# Substitutions in a minibinder against a branched-chain amino acid aminotransferase

The surface this binder covers includes a short helix, the proline-rich loop that follows it, a pair of phenylalanines, a tryptophan, and a tyrosine with a glutamine nearby. It belongs to a branched-chain amino acid aminotransferase from the leotiomyceta fungi.

Target sequence: MSPPSPKADFDWENFSPTKFIPVNGHIEARFSFSTGTWSAPTLVSGTDISISGLSPALNYGQQCYEGMKAFRTAGGRERIVIFRPEFHANRMAGSAASVCLPPPPQNLFLECVRKAVVENAEYVPPADSASSSFLYIRPRAVWIIYRPVGPVRRGDISGIRPTGEAPSWTKGHEGPRQR

The starting binder, 69 residues with three helices: MYGFFIRYFTRADRREFLRLFRQNRRLLFRVLRRMRRTGSSAMSRRDVEAFARRQERIHQRLDERVLGR

Here is the predicted structure of the unmutated complex.
Amino acid sequence: MSPPSPKADFDWENFSPTKFIPVNGHIEARFSFSTGTWSAPTLVSGTDISISGLSPALNYGQQCYEGMKAFRTAGGRERIVIFRPEFHANRMAGSAASVCLPPPPQNLFLECVRKAVVENAEYVPPADSASSSFLYIRPRAVWIIYRPVGPVRRGDISGIRPTGEAPSWTKGHEGPRQR
Amino acid sequence: MYGFFIRYFTRADRREFLRLFRQNRRLLFRVLRRMRRTGSSAMSRRDVEAFARRQERIHQRLDERVLGR
Repeated sequence: MSPPSPKADFDWENFSPTKFIPVNGHIEARFSFSTGTWSAPTLVSGTDISISGLSPALNYGQQCYEGMKAFRTAGGRERIVIFRPEFHANRMAGSAASVCLPPPPQNLFLECVRKAVVENAEYVPPADSASSSFLYIRPRAVWIIYRPVGPVRRGDISGIRPTGEAPSWTKGHEGPRQR
Repeated sequence: MYGFFIRYFTRADRREFLRLFRQNRRLLFRVLRRMRRTGSSAMSRRDVEAFARRQERIHQRLDERVLGR
């Protein structure tokens, strides 16, 4: 099946590669400590993620990420392809384990990335643009916590409930300079 | 990741921190190897509980020593 066309009313020849370009949304999946399993991928509108200011991701850098590209092939059979998705999935899982985050399974990671591209397909630049352009995908795993609303006692860590969530998300595209 | 922050620890706290950190890393790499071999993403209840308990202890110590909580 042919992919959706690039967004028709966007100026693909004159966009700034350093300017943030909104996308339709991103994909999240969460590890549950109560079940020991990962949630299904969920589409979330926009680019914002919700994270506690007390999270270990923010306070101690307990996070990891990847950088990936999606682009349209040139020629008669246009497709949207993701560059080296299994490599990135495997490296992400190893990075997560190294910082004591539950490693995302490969099939979940790939499903999240694929869904992110499908849901944002209109933001993957045309194959025939004057520059080599792509949709940038930033998978990120973060340790988040929900701060309890009750009192915090000295010497207690009461803000860790539940933890180990690893959202995956897509940023806007980032292309080379246009002519 | 934690190397910068353990400078605030006593010697005893640092030993405990490193033990817990290494135990959790070993557990998670064991989980990762199983996932790659079998396709199963589930962690057993026992593994989840041990992992969570050690991480909670690590976070508690970091909060105490780094944030003064």

Nothing here is measured: the structures are predicted, and each change in binding is a computational model's judgment of them. All substitutions are in the binder, and each variant is made from the running best and compared with it.

1. Binder Leu28 rests against target Ala97, Cys100, Leu101 and Pro103, while binder Asp63 hydrogen-bonds to target Tyr60. Does the L28W/D63V variant bind less well than the starting design? Yes, it is predicted to bind far less well. The tryptophan also reaches target Phe31 and Pro102, but the valine loses the bonds to Tyr60 and the binder shifts. Added bulk, lost bonds or both may be responsible.

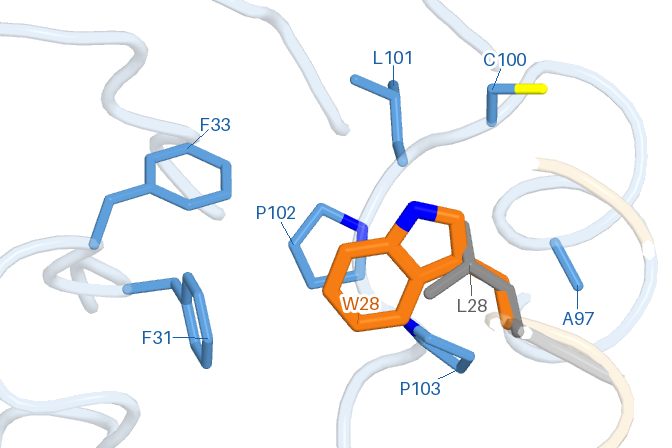
L28W near target Phe31 and Cys100 to Pro103, with the old side chain gray, the new one orange and target residues blue. Each close-up shows one of several predicted models, with close polar atoms joined by dashes; the text follows the consensus of the predictions, so the two can differ.

2. Binder Asn24 grazes target Cys100, and binder Ser41, in a loop, lies against target Pro105. Is binding enhanced by N24S/S41G? Yes, predicted binding is enhanced, and this becomes the running best. Both new residues touch the target only lightly, but binder Gln55 gains a hydrogen bond to target Gln62 and contact with Cys100. Glycine's flexibility may help the loop settle, though neither substitution is tested alone.

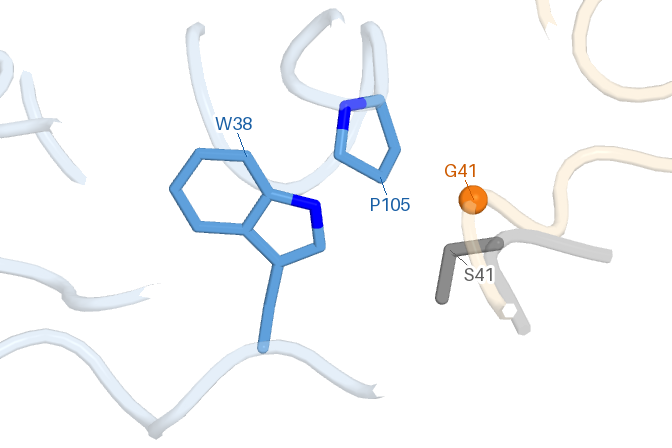
S41G beside target Trp38 and Pro105.

3. Consider D13E/M35S. Binder Asp13 has no lasting target contact, while Met35 lies along target Pro103, Pro104 and Pro105. Does the pair raise, lower or preserve binding? It raises it in the model, and both substitutions are carried forward. Glu13 stays off the target, and Ser35 only brushes Pro105. Target Arg147 loses both a salt bridge to binder Asp63 and a repulsive neighbor, binder Arg69. These contacts do not clearly explain the gain.

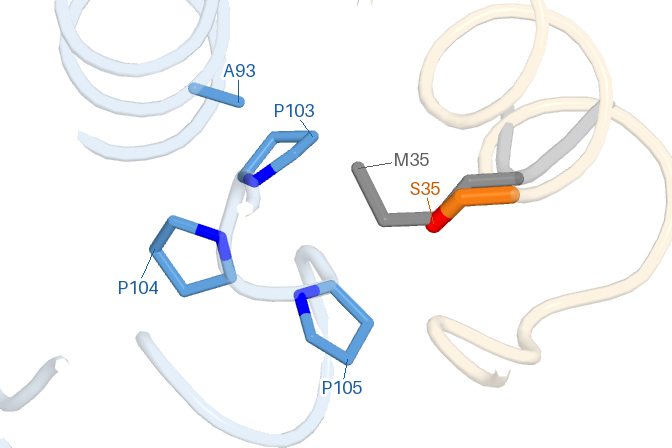
M35S beside target Ala93 and Pro103 to Pro105.

4. Binder Leu28 now spans target Ala97 and Cys100 through Pro103, and Ser35 skims target Pro105. What does L28V/S35A do to binding? It is predicted to impair it. The valine reaches only Ala97, and the alanine makes no lasting contact. Reduced packing could contribute, but its cost may depend on the accompanying substitution.

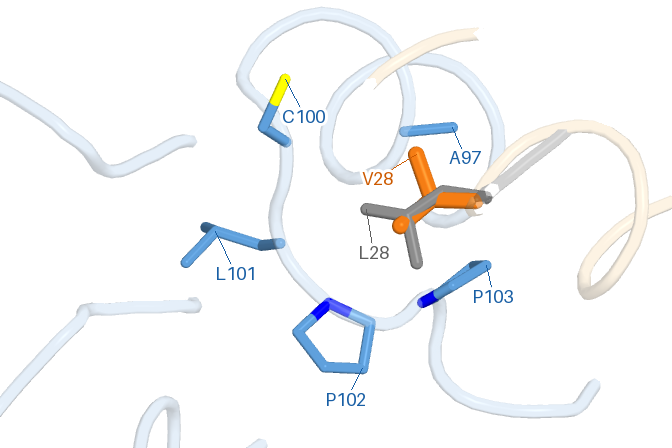
L28V with target Ala97 and Cys100 to Pro103.

5. Binder His59 touches target Pro56 and Trp143 and hydrogen-bonds to Gln62, while binder Val66 leans on target Tyr60. Is binding lost with H59Y/V66R? Yes, computed binding declines. The new tyrosine keeps the hydrogen bond but trades Trp143 for Tyr60, and the arginine finds no steady partner. Binder Gln55 also loses its bond to Gln62, suggesting a poorer fit along the third helix.

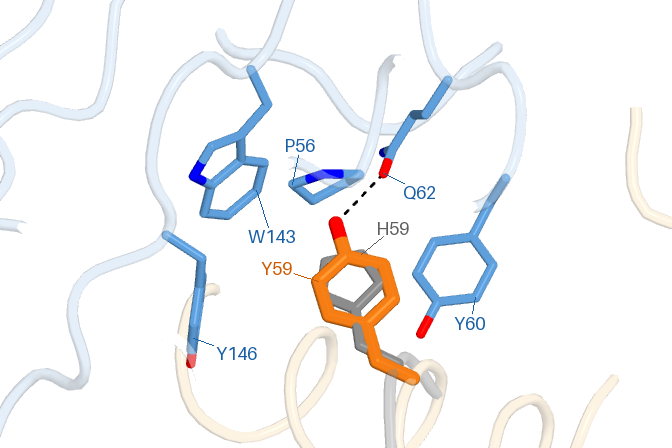
H59Y among target Pro56, Tyr60, Gln62 and Trp143.

6. Binder Gly41 lightly touches target Phe31, Gly36, Trp38 and Pro105, and binder Ala52 meets target Phe33. Does G41V/A52W bind less well than the running best? Yes, far less well, according to the prediction. The valine contacts Pro105, and the tryptophan adds target Trp143 and Ile145. More contact does not help here, perhaps because one or both sites suit a small residue.

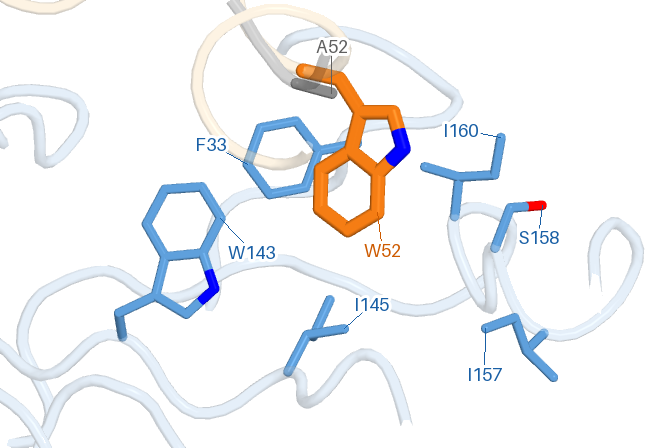
A52W near target Phe33, Trp143 and Ile145.

7. Binder Arg36 hydrogen-bonds to the backbone of target Asn90, while binder Gln55 bonds to target Gln62 and touches Cys100 and Trp143. Is binding enhanced by R36Y/Q55V? No, modelled binding is greatly diminished. The tyrosine still bonds to Asn90, but the valine retains only Trp143. Losing glutamine's reach and hydrogen-bonding amide is a plausible cause, though it is not isolated.

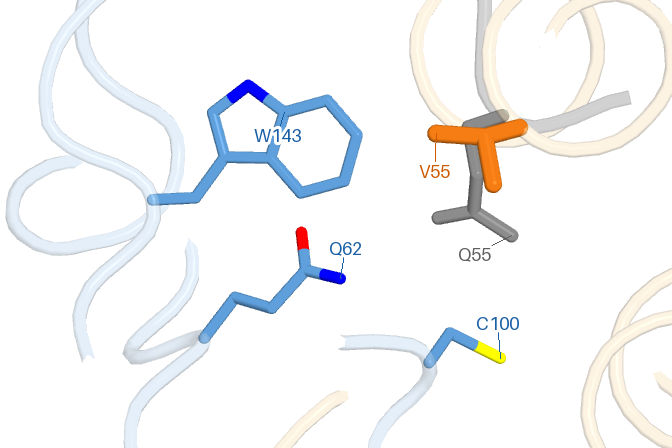
Q55V with target Gln62, Cys100 and Trp143.

8. Consider L32S/L62M. Binder Leu32 contacts target Ala93 and Pro103, and binder Leu62 holds target Tyr60 through packing and a backbone hydrogen bond. Does binding rise, fall or hold? It is predicted to fall. The serine gives up Ala93, and the methionine touches Tyr60 without the bond. Either a thinner nonpolar patch or a looser hold on the tyrosine could account for this.

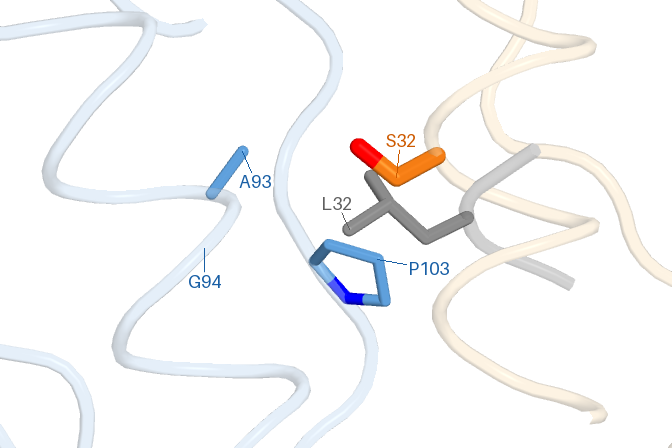
L32S near target Ala93, Gly94 and Pro103.

9. Binder Leu28 covers target Ala97 and the loop beyond it, and binder Phe29 lies on target Ala97 and Ser98. What does L28A/F29R do to binding? It leaves predicted binding about the same, so the running best stays. The alanine keeps only Ala97, while the arginine hydrogen-bonds to Ser98 and binder Phe51 picks up target Leu101. These gains may offset the lost packing.

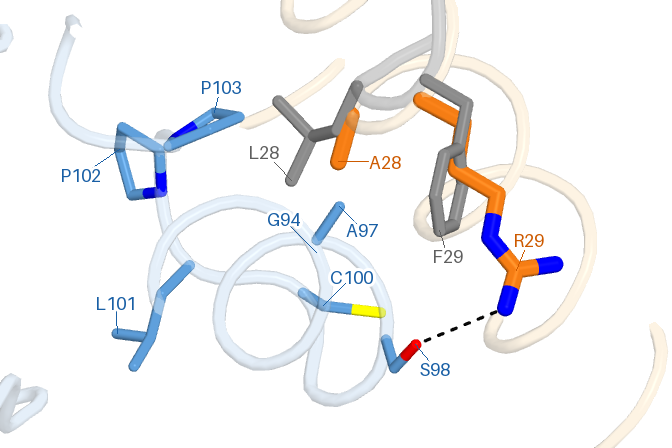
L28A/F29R facing target Ala97, Ser98 and Cys100 to Pro103.

10. Binder Arg36 bonds to target Asn90, and binder Ala42 just reaches target Gly36 and Thr37. Is binding lost with R36V/A42V? No, in the model it is roughly preserved, and the variant is not kept. Val36 leaves the target, while Val42 settles against Thr37. The Asn90 bond seems either dispensable or balanced by the new contact.

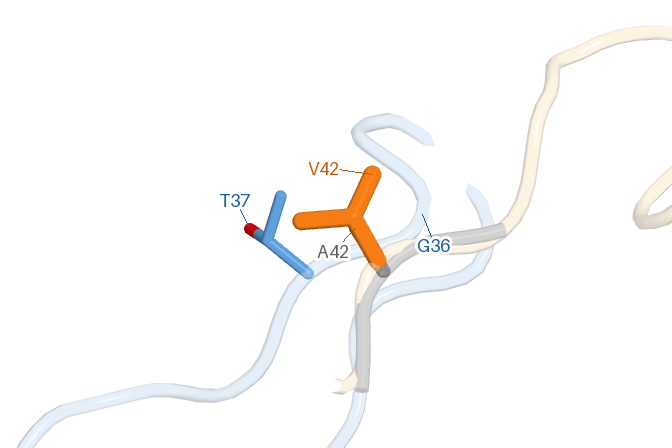
A42V beside target Gly36 and Thr37.

11. Binder Phe29 sits on target Ala97 and Ser98, and binder Leu62 on target Tyr60. Does F29Y/L62E bind less well than the running best? Yes, it is expected to bind much less well. Tyr29 loses Ser98, and Glu62 loses the backbone bond to Tyr60. Binder Tyr2 and Val66 also let go of Tyr60, so a charge beside that ring may disrupt the cluster around it.

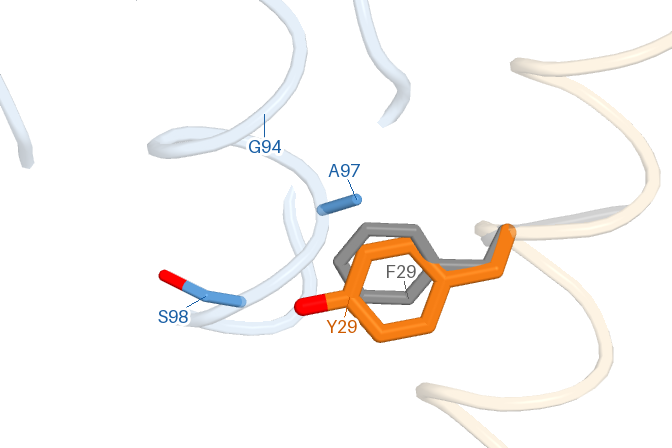
F29Y near target Gly94, Ala97 and Ser98.

12. Binder Gly41 makes glancing contacts that include target Pro105, and binder Ala52 abuts target Phe33. Is binding enhanced by G41T/A52S? No, computed binding is diminished. The threonine presses on Pro105 and the serine keeps Phe33, but binder Val31 loses target Pro103, as it does with G41V/A52W. A branched residue at position 41 may displace the neighboring helix, although position 52 changes both times.

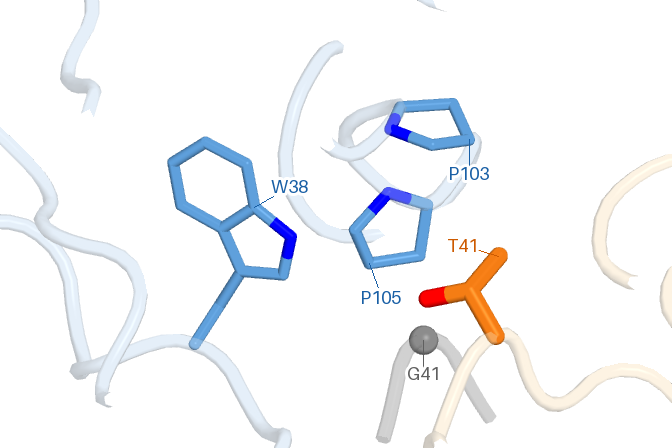
G41T with target Trp38, Pro103 and Pro105.

13. Consider F29V/L62M, again replacing the binder's phenylalanine on target Ala97 and Ser98 and its leucine on target Tyr60. Does this raise, lower or preserve binding? It lowers predicted binding. The valine has no steady contact, and the methionine again lacks the backbone bond. Binder His59 gains contact with Tyr60 as binder Val66 loses it. Both L62M variants fare worse, which hints that leucine fits better.

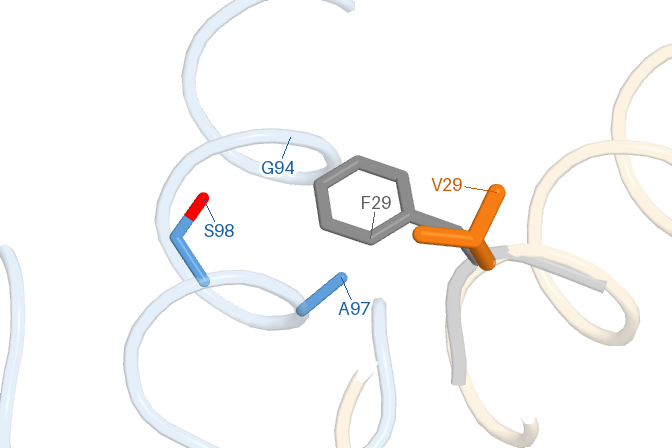
F29V opposite target Gly94, Ala97 and Ser98.

14. Binder Phe21, in the second helix, covers target Cys100, and binder Ala42 grazes target Gly36 and Thr37. What does F21P/A42Q do to binding? It severely impairs it in the prediction. The glutamine rests on Thr37, but the proline hardly reaches Cys100, and binder Tyr2 loses target Tyr60 and Gln62. Proline cannot donate a backbone hydrogen bond and probably distorts the helix.

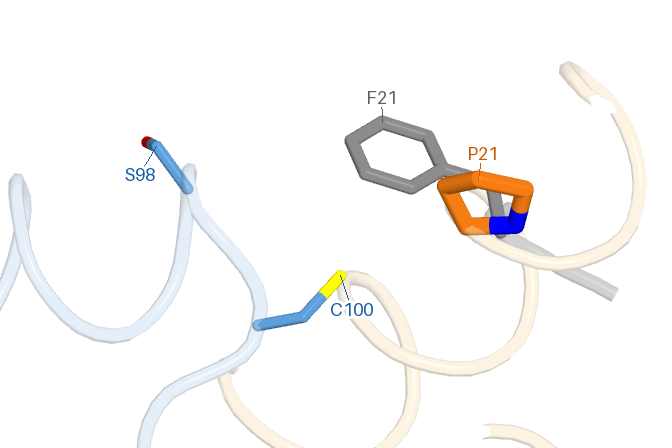
F21P near target Ser98 and Cys100.

15. Binder Phe5 contacts target Tyr60, and binder Leu28 lies across target Ala97 and Cys100 through Pro103. Is binding lost with F5N/L28P? Yes, modelled binding declines sharply. The asparagine has no stable partner, and the proline keeps only Ala97 and Cys100. The binder shifts, pulling its Met1 off target Gly61, Gln62 and Val99. Both the missing ring and a proline within a helix could contribute.

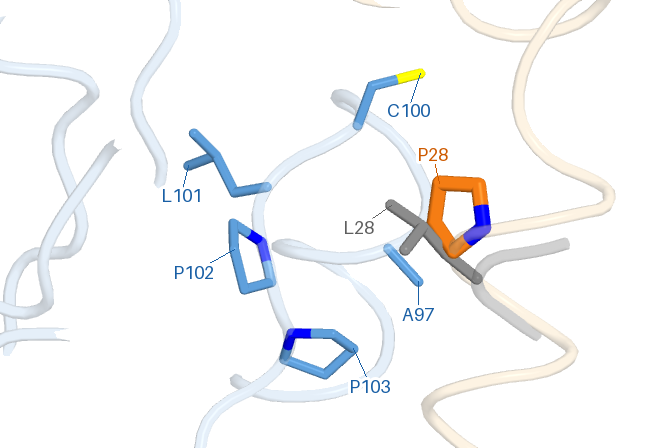
L28P against target Ala97 and Cys100 to Pro103.

The best design overall is variant 3, which carries D13E/N24S/M35S/S41G. It is predicted to bind better than the start, and its interface is modelled with confidence.

Final sequence: MYGFFIRYFTRAERREFLRLFRQSRRLLFRVLRRSRRTGSGAMSRRDVEAFARRQERIHQRLDERVLGR

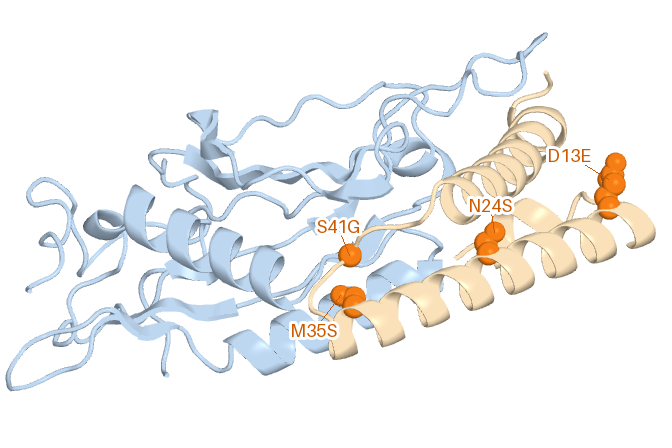
The final complex, with the target pale blue, the binder pale orange and the side chains that differ from the start as orange spheres.

What, then, does this target want? The predictions favor surrounding target Tyr60 with the binder's aromatic Tyr2 and Phe5, nonpolar Leu62 and Val66, and hydrogen-bonding Asp63. They favor polar partners for target Gln62, notably binder Gln55 and His59, which also lie against target Trp143. Nonpolar binder Phe21, Leu28, Phe29, Leu32 and Phe51 cover the target's helix and proline-rich loop, although alanine at 28 together with arginine at 29 does about as well.

Small residues are favored at binder positions 24, 35, 41 and 52, while 36 and 42 tolerate a joint change to valine. The predictions argue against proline in the second helix, tryptophan at 28 or 52, branching at 41 and negative charge at 62. Because every substitution is tried with a partner, each single-position preference remains an inference.